Residue replacements in an antibody Fv against a bacterial anti-sigma factor antagonist

The target is a bacterial anti-sigma factor antagonist: MAQVNRRTVGDVSIVALTGNITIGVGDVVLRGAVQDELNDGSTKILLDLKNVTTIDSSGIGELVSAYTTATNRGAKLKLVNLPPKIHDILAITQLITVFDVYDTEDEAVKSFA

The starting Fv has heavy (HC) and light (LC) chains, each numbered sequentially: VH: QVQLQESGPGLVKPSETLSLTCTVSGFSISIGLWHWVRQAPGKGLEWLGVISGDGSTNYNTPFTSRLTISVDTSKNQFSLKLSSVTAADTAVYYCARSNKHAFSHWGQGTLVTVSS VL: EIVLTQSPDFQSVTPKEKVTITCRASQSVNNVFHWYQQKPDQSPKLLIKHATTLESGIPSRFSGSGSGTDFTLTINSLEAEDAATYYCQQTSNNLLTFGQGTKLEIK

Predicted structure:
Amino acid sequence: MAQVNRRTVGDVSIVALTGNITIGVGDVVLRGAVQDELNDGSTKILLDLKNVTTIDSSGIGELVSAYTTATNRGAKLKLVNLPPKIHDILAITQLITVFDVYDTEDEAVKSFA
Amino acid sequence: QVQLQESGPGLVKPSETLSLTCTVSGFSISIGLWHWVRQAPGKGLEWLGVISGDGSTNYNTPFTSRLTISVDTSKNQFSLKLSSVTAADTAVYYCARSNKHAFSHWGQGTLVTVSS
Amino acid sequence: EIVLTQSPDFQSVTPKEKVTITCRASQSVNNVFHWYQQKPDQSPKLLIKHATTLESGIPSRFSGSGSGTDFTLTINSLEAEDAATYYCQQTSNNLLTFGQGTKLEIK
């Protein structure tokens, strides 16, 4: 079951996702989490994927949609702590170049400056 | 600037549905997160649930089977329906808007009494 | 569910004294944690957001500290108008919770 936990560093909203980002539940949780941040006034959103166990095509689609929605609203959405499996999926589908991806939270937070 | 006002019947019979509306002014309801909170007499605050402008909801666990939150963007309103009420549902009901996940704006509250 | 436990439940206080209210979370809420004031027959009012940030229009005698699981609200020099019930809240996950409240009365 996908879960969401929040934290902030300065004006950066960090949303940690845990579990499966898959069709039916995890993809809806991802979509809702990003939309909630945007609706709650965040313009700098960092998705922490360290505890994501798997992602399917629906989850990938929601990730792209979240990035596009954030961009259309004048916000920035970035990724951090990609597990190797998730990284490989994004690399194989050639989506790794679409996202701004960082290895550490510190690097990611600094990149919003 | 942003103002919220609860409205609805103050008295509801047991087993019936409690229905409240929150009217929002000074801000578009299609943007933002909109919450319901209640407070039983002499007790603390209890979060009931949230709705986004696109109609997505999240409910507190004890209420998932009885609670419906909805939004009407044409009237700039969101609503609460709580079914199968008992005396335990007697409370002051507040609507609220969050900003950066803190509840920055609250309605004045409306007392709903569940009584025969 | 993240349970927030406030201490004390009730405190009778003298004007001009320093008052401290604590709130302990059953698991980490990071800094996504807030304090509200509720006077009799009024709606709650946001005092402190994200553990330490004073909401606009709130007097500087109020301050917040803490992160993770242990949080403190401080009123540096209590005024009579501060007699109210104070609630902590966490919004770090999608199951939002409030503490049980701390009632302050003037001696």

Nothing here is measured: all structures and effects on binding are a model's predictions.

The first variant is HC N99F + LC N94S. In the starting design, HC N99 in CDR-H3 makes a backbone hydrogen bond to target D40, and LC N94 in CDR-L3 hydrogen-bonds to target R6. Against the start, predicted binding is worse. The model cannot place this variant reliably, so its contacts offer no explanation, and the start remains the running best.

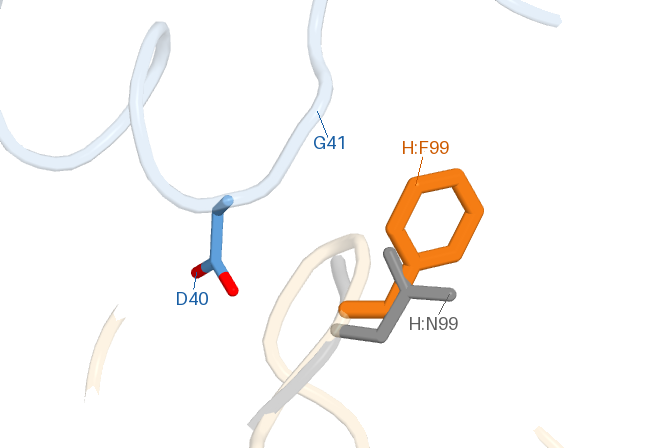
HC N99F beside target D40 and G41, with the old side chain gray, the new one orange and target residues blue. Throughout, dashed lines are the polar contacts of just the one model drawn; the text counts only contacts that most of the models share.

HC K100R + LC S92Q changes two CDR3 residues that bond backbone to backbone with target D40 and R6, respectively. Following these replacements, the binder is predicted to bind far more tightly. HC R100 keeps that bond, lies against target D11, and hydrogen-bonds to S13 and the backbone of G10 and V12. LC Q92 bonds to target N5, while LC N31 and LC H50 settle against target T8. Arginine's branched tip probably reaches more acceptors than lysine can, though either replacement may contribute. Both are carried forward.

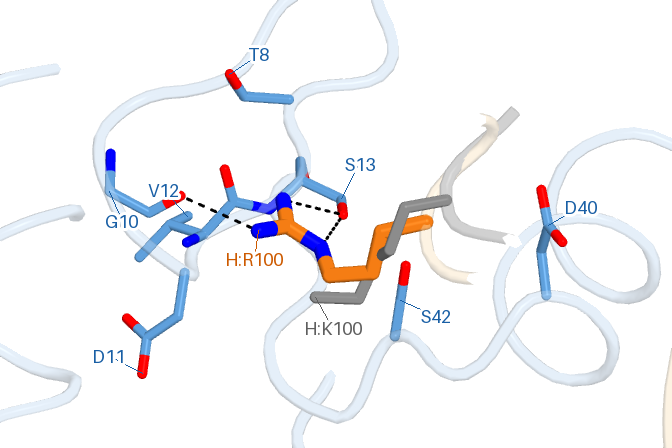
HC K100R among target G10, D11, V12, S13 and D40.

In HC G32D + LC N93H, the CDR-H1 glycine being replaced only grazes target N39, and the CDR-L3 asparagine has a backbone hydrogen bond to target R6. With this pair, the binder is expected to bind far less avidly than the running best. No dependable pose emerges, so repulsion between the added carboxylate and the target's acidic helix is only a guess.

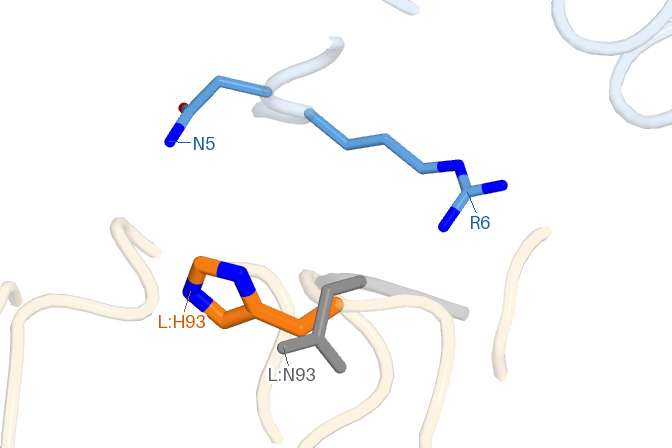
LC N93H near target N5 and R6, with the variant laid onto the earlier pose.

HC S52D + HC N99F alters two marginal contacts: the CDR-H2 serine brushes target N39, and the asparagine now only skims target D40 and G41. What the pair does to predicted binding is leave it about as it is. HC F99 rests on target G41, while HC D52 sits near the like charge of target D36. A small gain may offset a small penalty, or neither may matter much. Neither is kept.

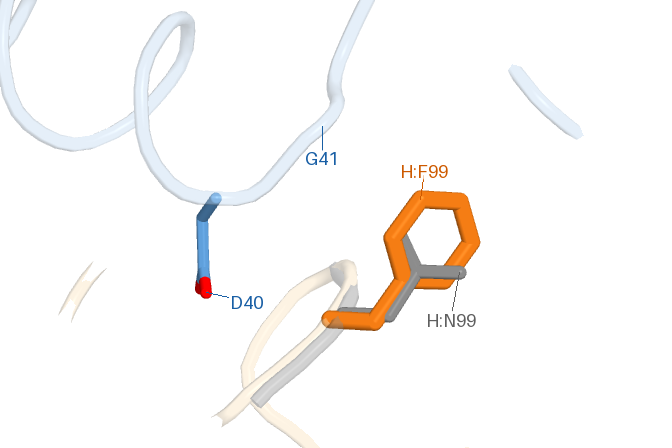
HC N99F next to target D40 and G41.

HC L33K + LC N31D touches both CDR1 loops. The leucine lies against target D36, N39 and D40, and the asparagine hydrogen-bonds to both backbone and side chain of target T8. The predicted effect is that binding gets much weaker. HC K33 contacts only target N39, LC D31 has no stable partner, and other LC contacts with target N5, R6 and R7 disappear. Aspartate lacks asparagine's side-chain donor, which may loosen the hold along this strand.

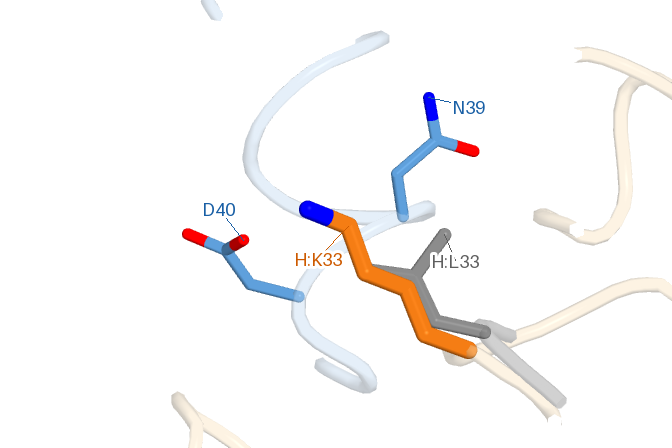
HC L33K by target N39 and D40, with the old binder laid onto the new pose.

LC N30Q + LC N94Q lengthens two amides. LC N30 bonds to the backbone of target R6 and leans on R7, while LC N94 also bonds to target R6. The computed change in binding is a large decrease. LC Q94 keeps its bond, but LC Q30 trades the backbone bond for one to target R7. HC R100 loses its bonds to target G10 and V12, and HC H101 one to target D40, suggesting that the extra length disturbs the fit across both chains.

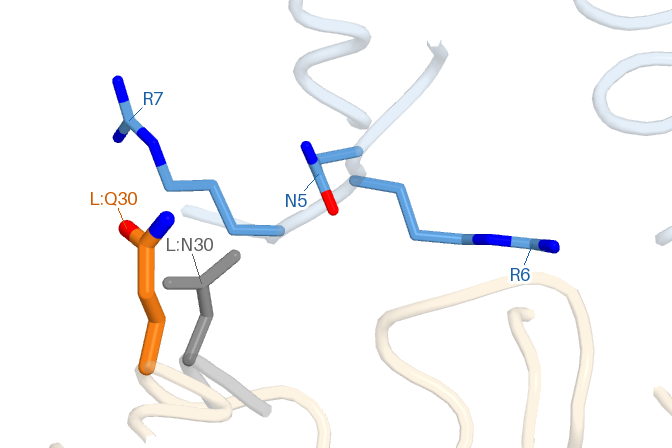
LC N30Q alongside target N5, R6 and R7.

HC R100V + LC Q92I puts hydrophobic side chains in place of the arginine spanning target G10 to S13 and the glutamine bonded to target N5. Compared with the running best, modelled binding is worse. HC V100 keeps the backbone bond to target D40 and meets G41, but misses the loop. LC I92 contacts target N5 and R6, while HC H101 and LC N94 each lose a hydrogen bond. The new packing apparently cannot repay the lost polar contacts.

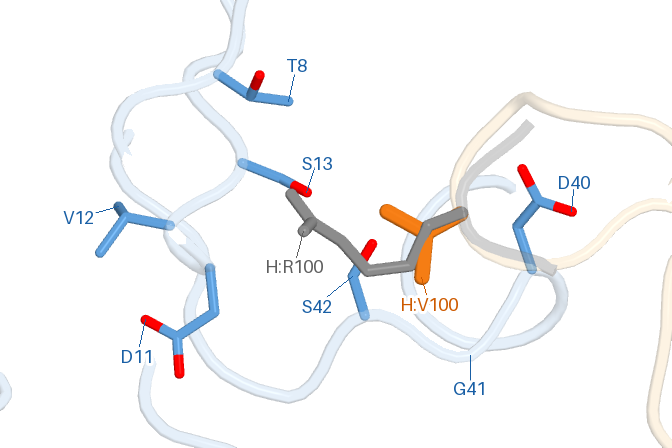
HC R100V with target D11, V12, S13, D40 and G41.

HC R100Q + LC N94S replaces the same loop-binding arginine and shortens the asparagine bonded to target R6. After these replacements, the binder is predicted to bind less tightly. HC Q100 retains only its backbone bond to target D40, and LC S94 makes no lasting contact. Polarity alone seems insufficient without the reach to meet a partner.

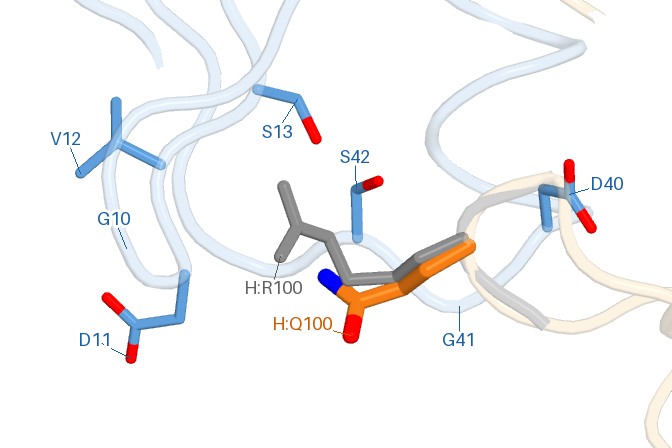
HC R100Q with target G10 to S13 and D40.

HC L33K + HC S52D combines two replacements facing the target helix, where the leucine covers D36, N39 and D40 and the serine just reaches N39. With both, the binder may well bind more avidly, according to the model. HC K33 forms a salt bridge with target D36 while still touching N39 and D40, and HC D52 hydrogen-bonds to target N39, although a few LC contacts lapse. Neither replacement brought a gain in its earlier pairing, so they may cooperate, with the lysine easing repulsion between the two aspartates. This variant becomes the running best.

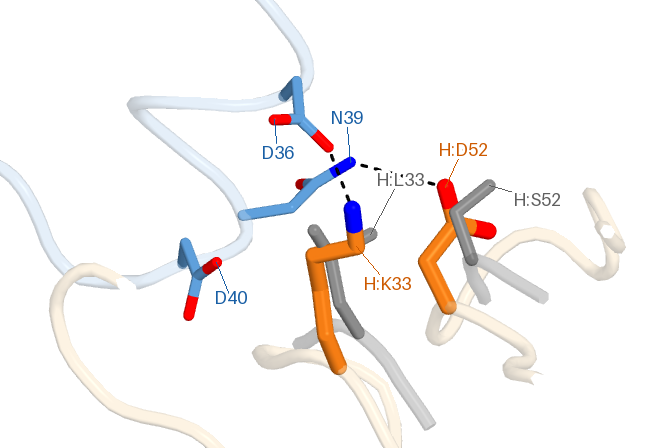
HC L33K + HC S52D facing target D36, N39 and D40.

HC K33R + HC N99F exchanges the lysine bridged to target D36 and the asparagine whose backbone again bonds to target D40. What this does to modelled binding is leave it roughly unchanged. HC R33 bridges to both target D36 and D40, and HC F99 lies on target G41, but HC R100 loses one backbone bond to target D40. Either positive residue seems to serve at HC position 33. The running best stays as it is.

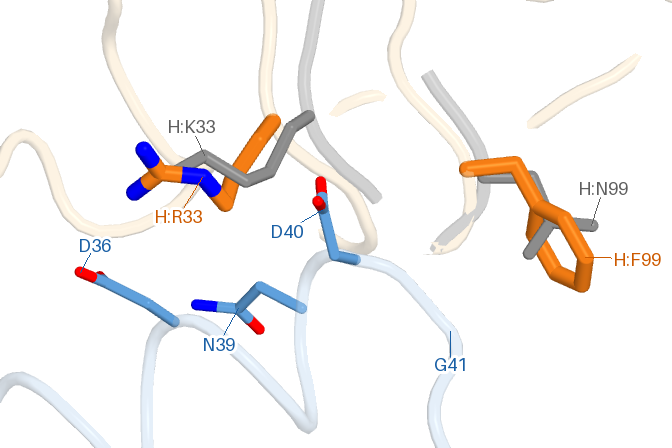
HC K33R + HC N99F with target D36, N39, D40 and G41.

HC N99F + HC R100K changes two neighbors with backbone bonds to target D40, the arginine also holding target G10 to S13. The expected effect is that binding gets far weaker. Both new residues touch target G41, and HC K100 makes none of the arginine's contacts with that stretch. Since HC N99F is tolerated in two other pairings, losing the arginine is the likelier cause, and positive charge alone appears not to replace it.

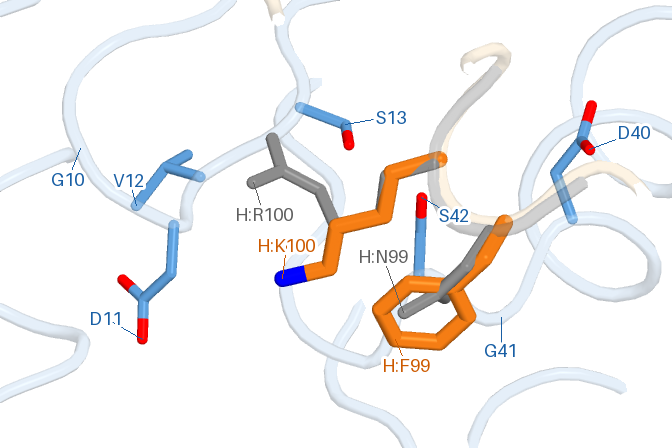
HC N99F + HC R100K with target G10 to S13, D40 and G41.

HC D52Y + HC N99K replaces the aspartate bonded to target N39 and the asparagine with a backbone bond to target D40. The predicted change in binding is a decrease. HC Y52 bonds to target D36 and merely lies against N39, and HC K99 hardly reaches target D40. HC K33 gains a salt bridge to target D40, but this probably fails to offset the missing N39 bond and two lost CDR-H3 backbone bonds.

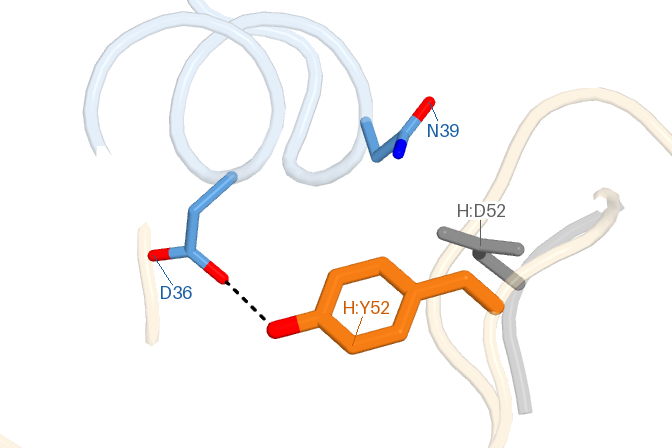
HC D52Y beside target D36 and N39.

HC G32V + HC R100M enlarges the glycine at the edge of target N39 and puts a long nonpolar chain in place of the arginine bonded to target G10, V12 and S13. Relative to the running best, predicted binding is worse. HC V32 adds no real contact. HC M100 still reaches target D11 but makes none of those three bonds, which suggests that filling the space is not enough. LC N31 also loses a bond to target T8.

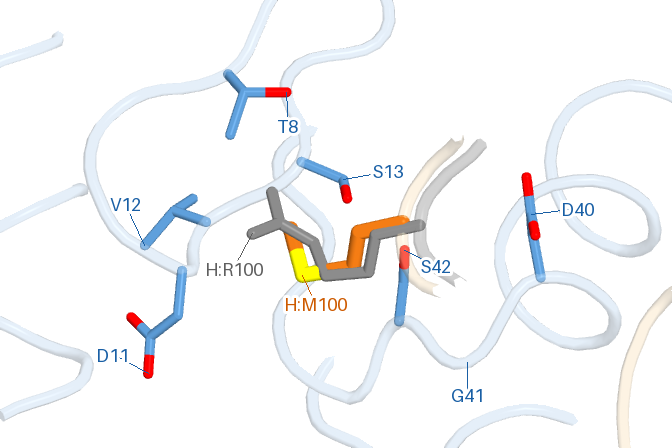
HC R100M with target D11, V12, S13 and D40.

HC D52R + LC N31T reverses the charge of the residue bonded to target N39 and shortens the one bonded twice to target T8. With these changes, the binder is expected to bind much less avidly. HC R52 takes over the salt bridge to target D36, while HC K33 pairs with target D40 and ends up near the positive target R6. LC T31 loses the bond to the target T8 backbone. Both competition between cations and a poorer grip on the strand may contribute.

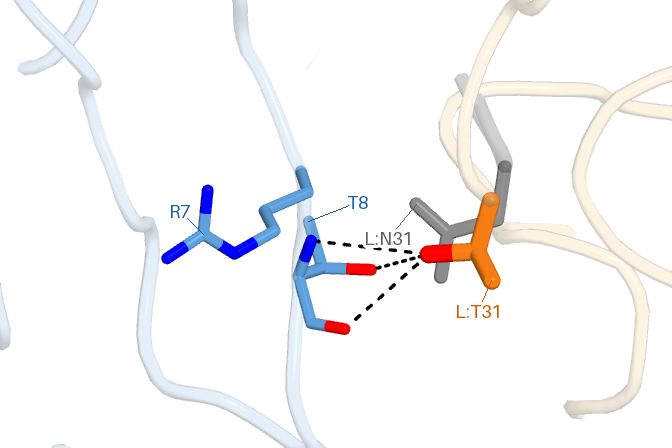
LC N31T beside target R7 and T8.

HC K33R + HC R100P replaces the lysine paired with target D36 and the arginine that links the target's G10 to S13 stretch with D40. What the pair does to predicted binding is weaken it greatly. There is no trustworthy pose to inspect. HC K33R is tolerated in an earlier variant, so suspicion falls on proline, which lacks both arginine's side-chain donors and a backbone NH, and may distort CDR-H3.

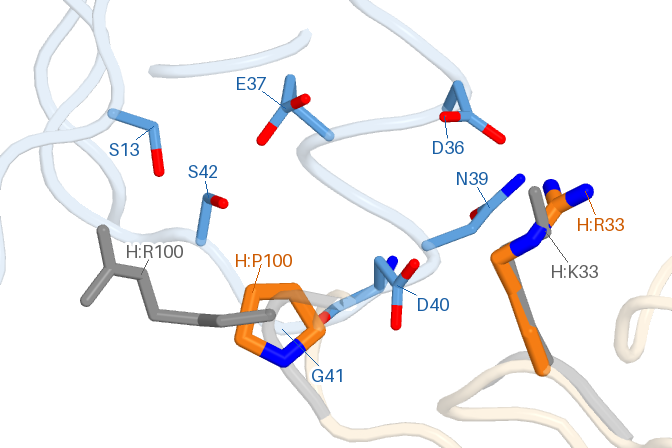
HC K33R + HC R100P near target S13, D36 and D40, with the variant laid onto the earlier pose.

HC G32R + LC H50T changes the glycine that grazes target N39 and the CDR-L2 histidine resting on target T8. The likely effect, by the model's account, is that binding gets much weaker. HC R32 gains contacts with target N39 and G41, and LC T50 still touches target T8. However, HC N99 loses its bond to target D40 and HC H101 its packing against target E37. Added bulk may unsettle CDR-H3, but the contacts do not readily explain so large a drop.

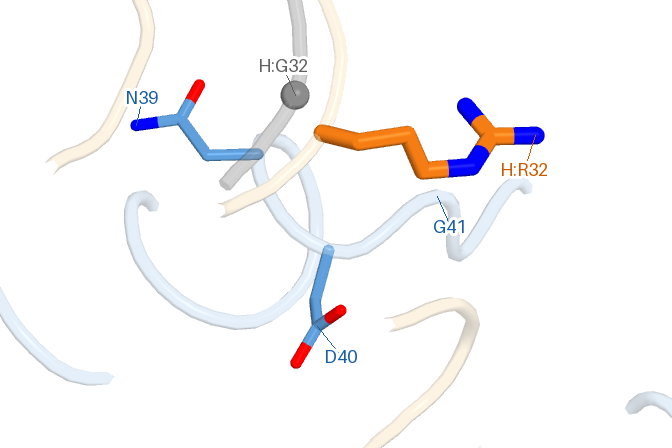
HC G32R by target N39, D40 and G41.

HC R100D + LC N30Q replaces the arginine lying against target D11 and the asparagine bonded to the backbone of target R6. The modelled change in binding is a steep decrease. The pose is too uncertain to read. A carboxylate near target D11 and D40 would plausibly be repelled, and LC N30Q, also part of an earlier large loss, may add to the damage.

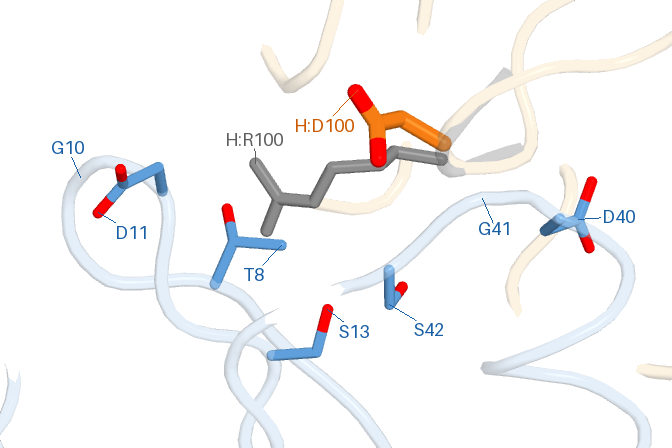
HC R100D with target G10, D11, S13 and D40.

HC G32R + HC K33F alters adjacent CDR-H1 residues, the glycine skimming target N39 and the lysine bridged to target D36. Against the running best, predicted binding is far worse. The binder shifts: HC R32 takes the bridge to target D36, HC F33 finds no consistent contact, and CDR-H3 loses several contacts with target D40. A salt bridge from the neighboring position seems a poor substitute when the rest of the interface moves.

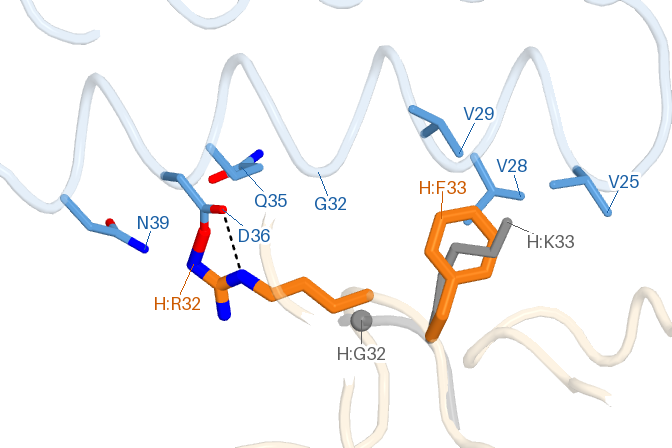
HC G32R + HC K33F near target Q35, D36 and N39, with the old binder laid onto the new pose.

The best design overall carries HC L33K + HC S52D + HC K100R + LC S92Q. It is predicted to bind far better than the start, with a confidently modelled interface.

Its sequence is: VH: QVQLQESGPGLVKPSETLSLTCTVSGFSISIGKWHWVRQAPGKGLEWLGVIDGDGSTNYNTPFTSRLTISVDTSKNQFSLKLSSVTAADTAVYYCARSNRHAFSHWGQGTLVTVSS VL: EIVLTQSPDFQSVTPKEKVTITCRASQSVNNVFHWYQQKPDQSPKLLIKHATTLESGIPSRFSGSGSGTDFTLTINSLEAEDAATYYCQQTQNNLLTFGQGTKLEIK

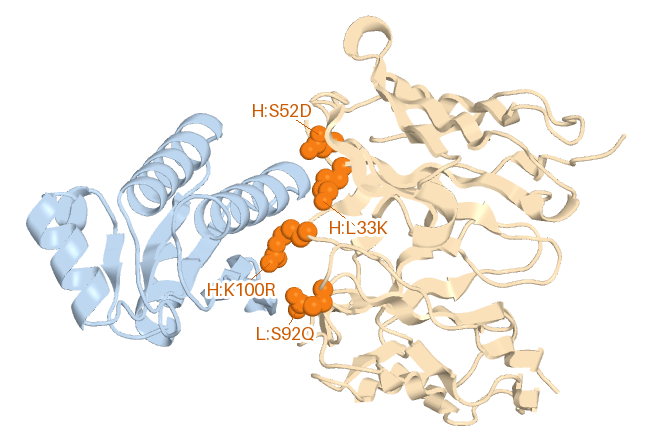
The final complex, with the target pale blue, the binder pale orange and side chains that differ from the start as orange spheres.

The predictions favor a binder that holds the target's acidic helix and its nearby strand and loop together. The clearest preference is arginine at HC position 100, bonding to target G10, V12 and S13. Every variant that removes it fares worse, although each also carries another replacement. Around it, HC S98, the HC N99 backbone and HC H101 hold target D40, with the histidine also engaging target R6 and E37. On the helix, the favored pairing is lysine or arginine at HC position 33 for target D36, together with HC D52 for target N39.

Along the strand, the predictions favor short neutral amides at LC positions 30 and 31, bonded to the backbone of target R6 and T8. LC V32 and LC Q92 lie against target R6, and LC H50 against target T8. As far as paired replacements can show, the things to avoid are replacing HC G32, putting a bulky residue at HC position 52, altering the contacting LC asparagines, and gaining new contacts at the expense of existing backbone hydrogen bonds.